The target was a multi-ubiquitin domain-containing protein from Deinococcus, or possibly one domain of it.

Target sequence: MTSNKEQHKPKPQPQHSVNIFINQKKHEVTAATMTPRQLLELAGEQPEQTKLSLKDQGQLHAYDNLDENVPLRNGMHFIATYIGSTPVS

Starting minibinder: NSMRRFLEKIIKVVKLVGLVKPQFISSLQYLIEDAKKGKDEEARETFEGLFNAFYTKKEQAKILKEVAKQ

Backbone model:
């Protein structure tokens, strides 16, 4: 019988990991949502000096609010762009 | 394996139809590595998201139509 393992292990599992990309680097995360601040920190960037954008259909969509919730899906590609050392709050 | 060959064919085809994007190509290398490790389903799901991130639906259809001809 050619079966895979889900047939005999019905016990609920934690949320599956998702693979996202930030500046072409793959990150495996288990959260259902993350904020742009968290995504920038994951990429090793300083959130106050970096703009995060989502690439969708070949276009970039910047996040204005670093603390909004972003639902994550496999294959999402984010671009982190250094915006300089401009002082913020 | 079949997922690795599909990904390599995608790379060939986007060059052929003039839709190459360096960041897309770089990201696909991670998926090729996943496929080599037997993570075919994970690579497939990630490819679908990346494909949608980089290309419009019209471009996706053009690429896939050419892939089917190869």

Every structure and every change in binding described here came from computation, and none from measurement.

The first mutant carried Ala53→Glu in the binder's third helix, where alanine made backbone-to-backbone hydrogen bonds with the target's Gln57 and Gly58. With this substitution, the binder was predicted to bind far less readily, and the starting design remained the template. No reliable placement on the target emerged. Such hydrogen bonds bring two main chains close together, probably leaving little room for a long, charged side chain.

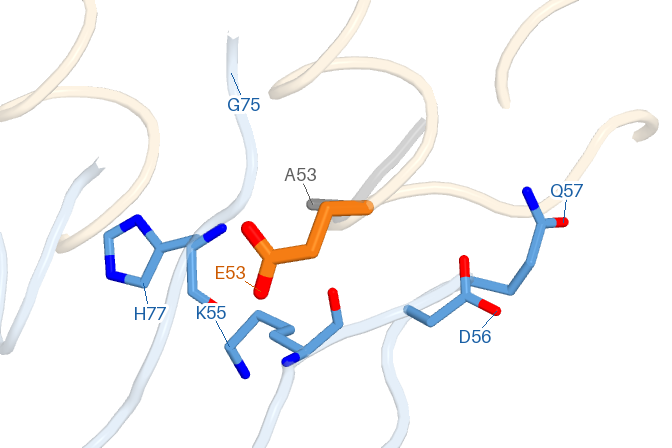
Ala53→Glu laid onto the template's pose, with the old side chain gray, the new one orange, and target residues, including Lys55, Asp56 and Gln57, blue. Each close-up shows one of several predicted models, with close polar atoms joined by dashes; the text goes by what most predictions agree on, which may be fewer bonds.

Leu31→Phe altered a residue in the binder's second helix that only grazed the target's Phe21. In the modelled complex, this was an affinity-reducing change. The new ring made equally little contact, while binder Tyr30 lost its packing against target Phe21 and Lys26, and binder Leu50 slipped off target Gly75. The extra bulk may have disturbed nearby residues that did more of the binding.

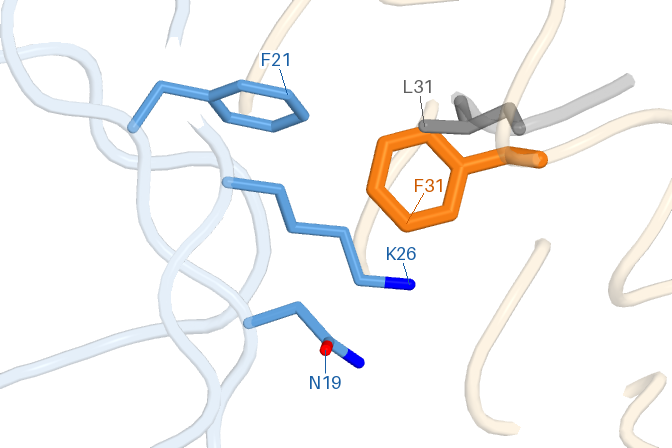
Leu31→Phe beside target Asn19, Phe21 and Lys26.

Tyr55→Ser changed a binder loop residue that brushed the target's Gln57 and Gly58. Predicted engagement of the target waned. Serine kept only a faint touch on Gln57, and such marginal contacts did not explain the loss.

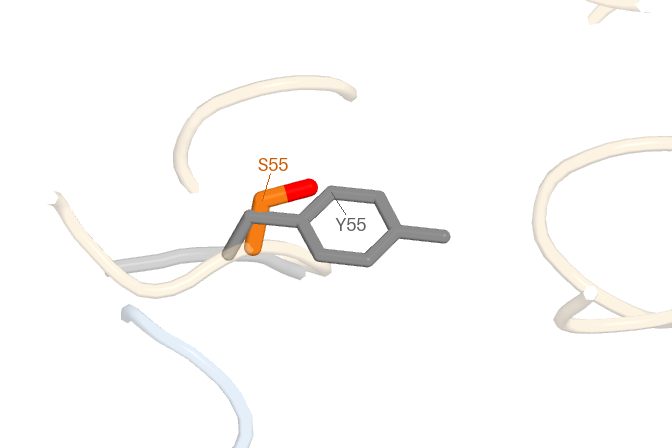
Tyr55→Ser, with no target residue near enough to draw.

Thr46→Ser removed a methyl group from a third-helix residue that rested against the target's Phe21. The prediction was that this would render the binder far less potent than the template. Serine left the ring and only skimmed target Asn19, Asn74 and Gly75. Threonine's methyl probably supplied nonpolar packing that serine could not, although it may also have supported the binder's fold.

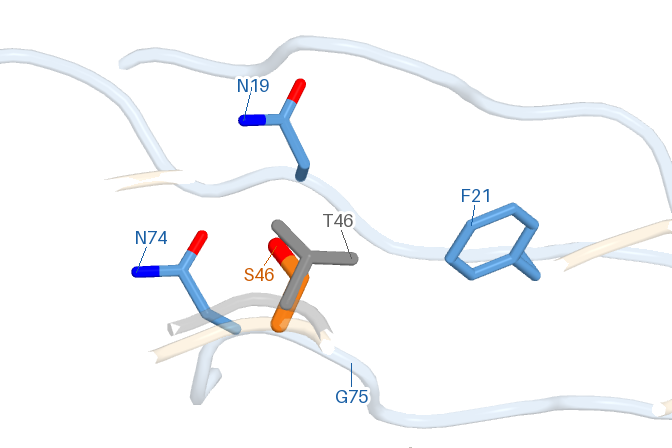
Thr46→Ser with target Asn19, Phe21, Asn74 and Gly75.

Ala53→Leu returned to the binder's backbone pairing with target Gln57 and Gly58, this time with a nonpolar side chain. The mutant behaved in the model as a severely compromised binder. Its position on the target was uncertain. Since leucine is neutral, charge alone could not account for the trouble at this site, and crowding became the likelier reason.

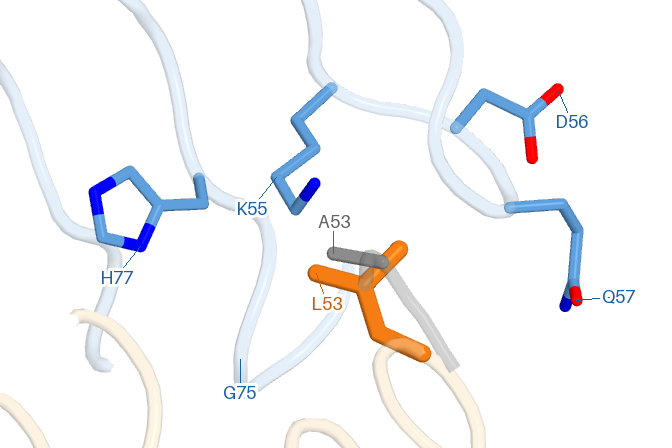
Ala53→Leu near target Lys55, Asp56, Gln57 and His77.

Asp34→Tyr replaced the second-helix residue that formed a salt bridge with the target's Lys26. The computed interaction lost a great deal of strength against the template, and no dependable complex was found. A neutral tyrosine cannot form that bridge, so the missing charge was a plausible cause, though the ring's bulk could also have mattered.

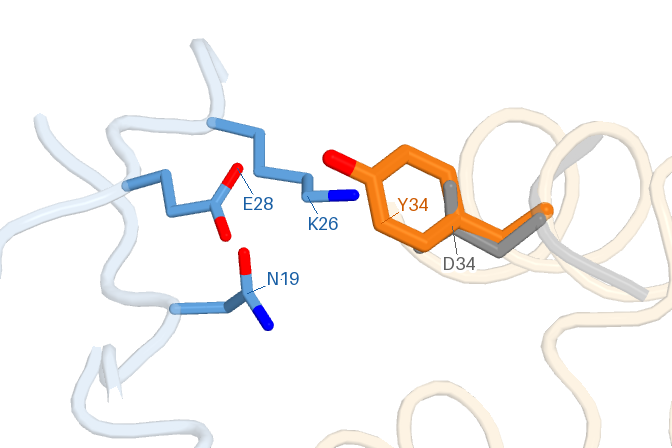
Asp34→Tyr superimposed on the template's pose, with target Asn19, Lys26 and Glu28.

Ala53→Tyr put an aromatic ring on the residue whose backbone bonded to target Gln57 and Gly58. So modified, the binder was expected to bind much less readily. Again the model could not settle on a binding arrangement, as might happen if a large side chain held the two backbones apart.

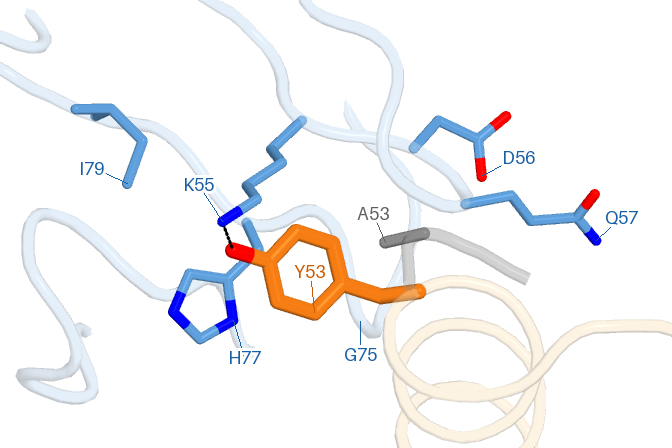
Ala53→Tyr among target Lys55, Asp56, Gln57, His77 and Ile79.

Tyr30→His shrank a second-helix ring that lay across the target's Phe21, Lys25 and Lys26. For the binder in complex with the target, the substitution was predicted to reduce affinity. Histidine held on to Phe21 but left both lysines, and binder Asn52 lost a hydrogen bond to target Gln57. Lysine has a hydrocarbon stem that can pack against a ring, and the smaller, more polar histidine apparently could not span the whole patch.

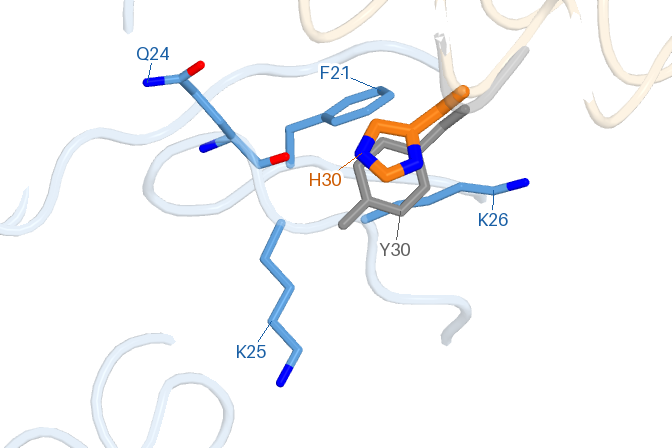
Tyr30→His facing target Phe21, Gln24, Lys25 and Lys26.

Ala53→Asp placed a short acidic side chain at the backbone pairing with target Gln57 and Gly58. Modelled engagement of the target fell sharply, and the pose was once more unresolved. Glutamate, leucine, tyrosine and aspartate differ widely in chemistry, but all are larger than alanine, so lack of space was the simplest shared explanation.

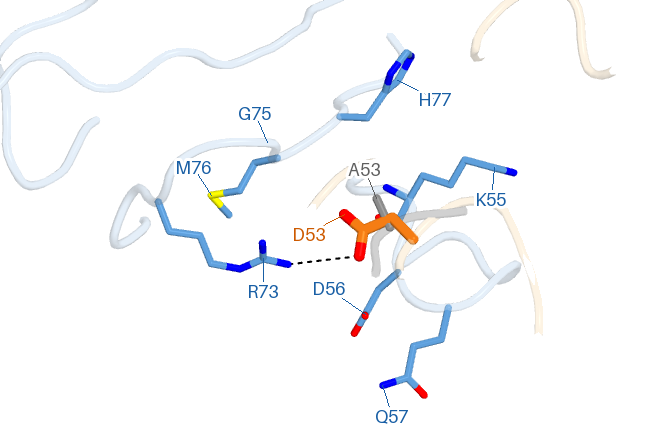
Ala53→Asp near target Lys55, Asp56, Gln57, Arg73 and His77.

Tyr30→Arg exchanged the ring covering target Phe21, Lys25 and Lys26 for a flexible, positive side chain. By the prediction, this left the binder less potent than the template. Arginine packed only against Lys26, and binder Leu50 lost its packing on target Gly75. Like histidine, it covered just part of tyrosine's footprint, which suggested that a broad ring suited this surface. Its charge may also have been unwelcome beside the lysines.

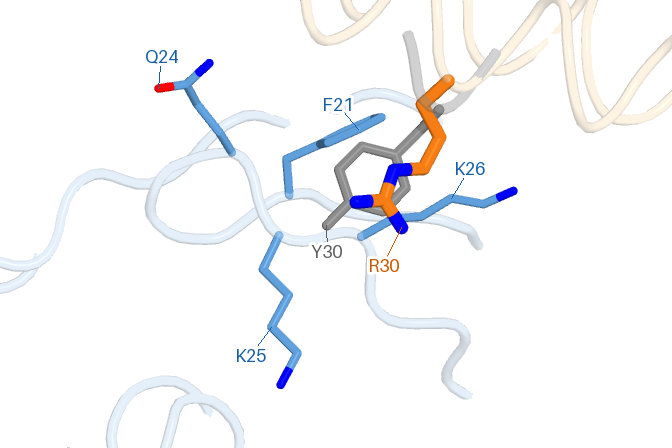
Tyr30→Arg with target Phe21, Gln24, Lys25 and Lys26.

Lys21→Met altered a binder loop residue in glancing contact with the target's Gly58. In the computation, the mutant behaved about as well as the template, which was retained. Methionine made no lasting contact, so this position seemed to contribute little with either side chain.

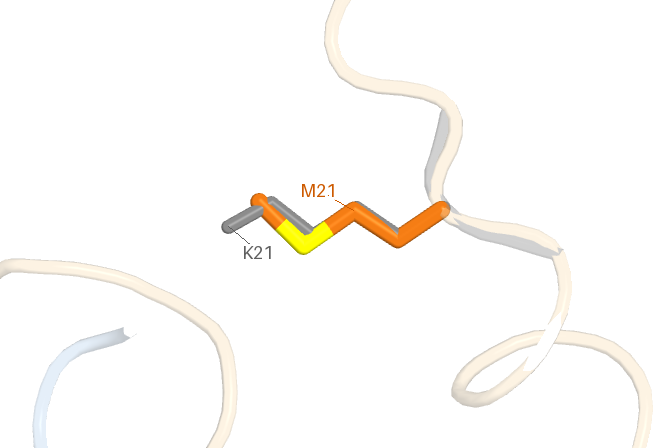
Lys21→Met, with the old binder laid onto the new pose and no target residue within drawing range.

Ser27→Ala removed the hydroxyl from a second-helix residue packed against the target's Phe21. The predicted interaction gained strength, and this mutant became the template. Alanine kept the same packing, so no new contact explained the gain. A methyl group probably suited the aromatic surface better than a hydroxyl, which is costly to bury without a hydrogen-bond partner. Alanine also favors helices more than serine does.

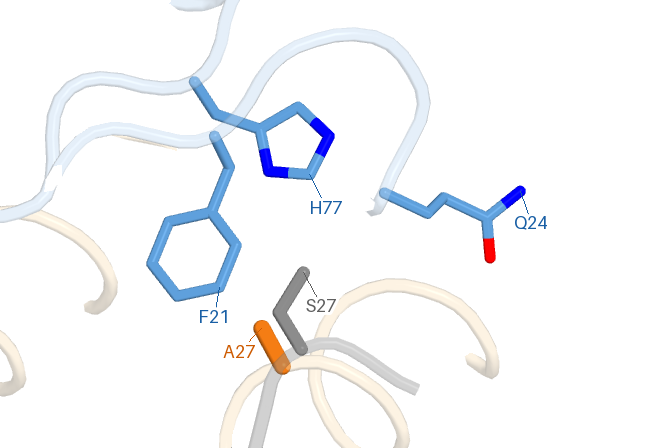
Ser27→Ala with target Phe21, Gln24 and His77.

Ser26→Asn changed the preceding binder residue. This serine had hydrogen-bonded to the target's Gln24 in the starting design, but made only light contact with it in the new template. Carrying asparagine, the binder was predicted to bind more readily, and the substitution was kept alongside Ala27. The new residue formed a hydrogen bond to the backbone of Gln24, probably because its amide reached farther than serine's hydroxyl.

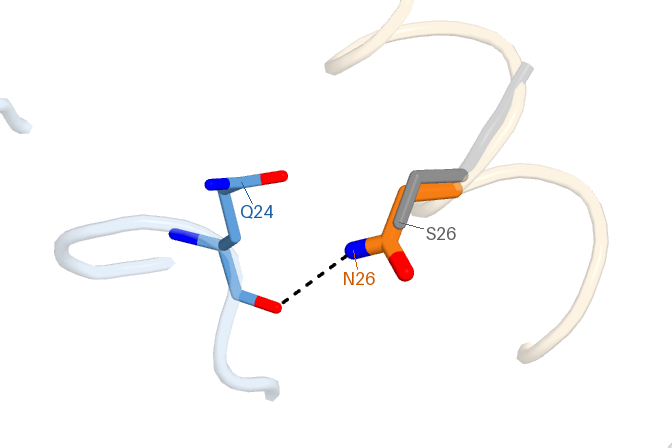
Ser26→Asn next to target Gln24.

Phe54→Leu replaced a third-helix ring that sat against the target's Lys55 and His77. In the computed complex, this change lowered affinity, and it was not carried forward. Leucine still packed on both residues, and binder Lys57 even gained packing against target Gln57, so the contacts did not account for the result. A flat ring may simply have fitted the histidine and the lysine stem better than a branched chain.

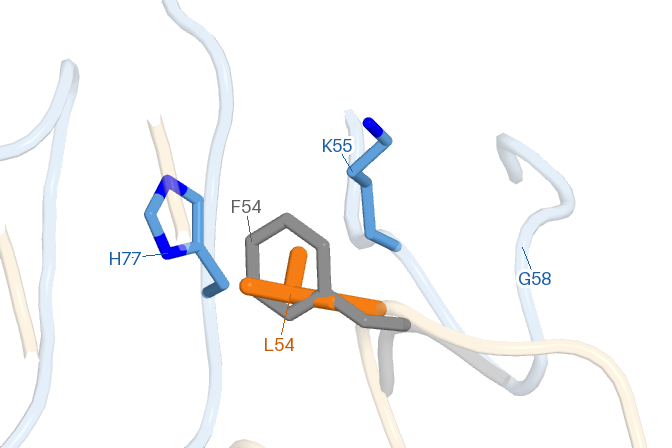
Phe54→Leu with target Lys55, Gly58 and His77.

Gln23→Leu made a second-helix residue nonpolar where it leaned on the target's Gln24. Predicted engagement intensified, and the mutant became the template, with Asn26 and Ala27 retained. Leucine packed against target His77 as well as Gln24. Binder Asn26 also gained packing on Gln24, and binder Leu50 recovered the packing on His77 seen in the starting design. The hydrophobic side chain probably helped both helices settle around this part of the target.

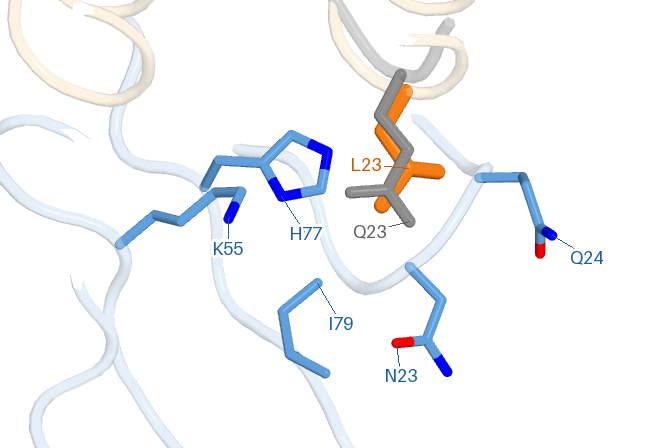
Gln23→Leu among target Asn23, Gln24, Lys55, His77 and Ile79.

Asn26→Thr replaced the binder residue that now both packed against target Gln24 and hydrogen-bonded to its backbone. This was predicted to make the binder far less potent than the template, which stayed in place. No trustworthy pose was obtained. Threonine shares serine's short reach, and its branching close to the backbone is awkward in a helix, so it may have both lost the bond and unsettled the local structure.

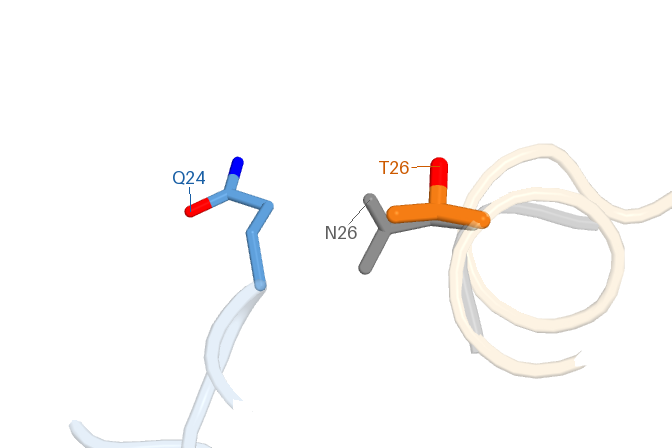
Asn26→Thr overlaid on the template's pose beside target Gln24.

The best design overall combined Gln23→Leu, Ser26→Asn and Ser27→Ala, all in the second helix. It was predicted to bind far better than the starting design, with a confidently modelled interface.

Final minibinder: NSMRRFLEKIIKVVKLVGLVKPLFINALQYLIEDAKKGKDEEARETFEGLFNAFYTKKEQAKILKEVAKQ

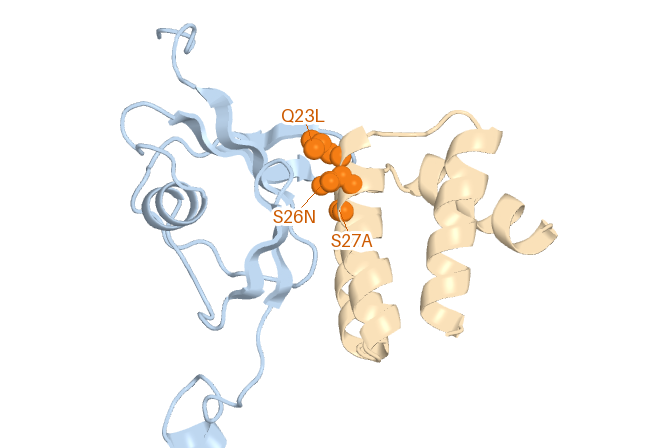
The whole final complex, with the target pale blue, the binder pale orange, and side chains differing from the start as orange spheres.

The predictions favored a binder that covered the target's Phe21 with closely fitting side chains: alanine at binder position 27, threonine at 46, and a tyrosine at 30 that also spanned target Lys25 and Lys26. Around target His77, they favored leucine at binder position 23 and phenylalanine at 54. Binder Leu50 linked these two patches, though it was never varied.

Among polar contacts, the predictions favored asparagine at binder position 26, reaching the backbone of target Gln24, and aspartate at 34, paired with target Lys26. Binder position 53 did best as a small alanine, with its backbone bonded to target Gln57 and Gly58. The changes to avoid, by these predictions, were above all a larger residue at binder position 53, serine at 46, tyrosine at 34 and threonine at 26. Giving up the binder's rings at 30, 54 or 55, or adding one at 31, carried a smaller but clear predicted cost.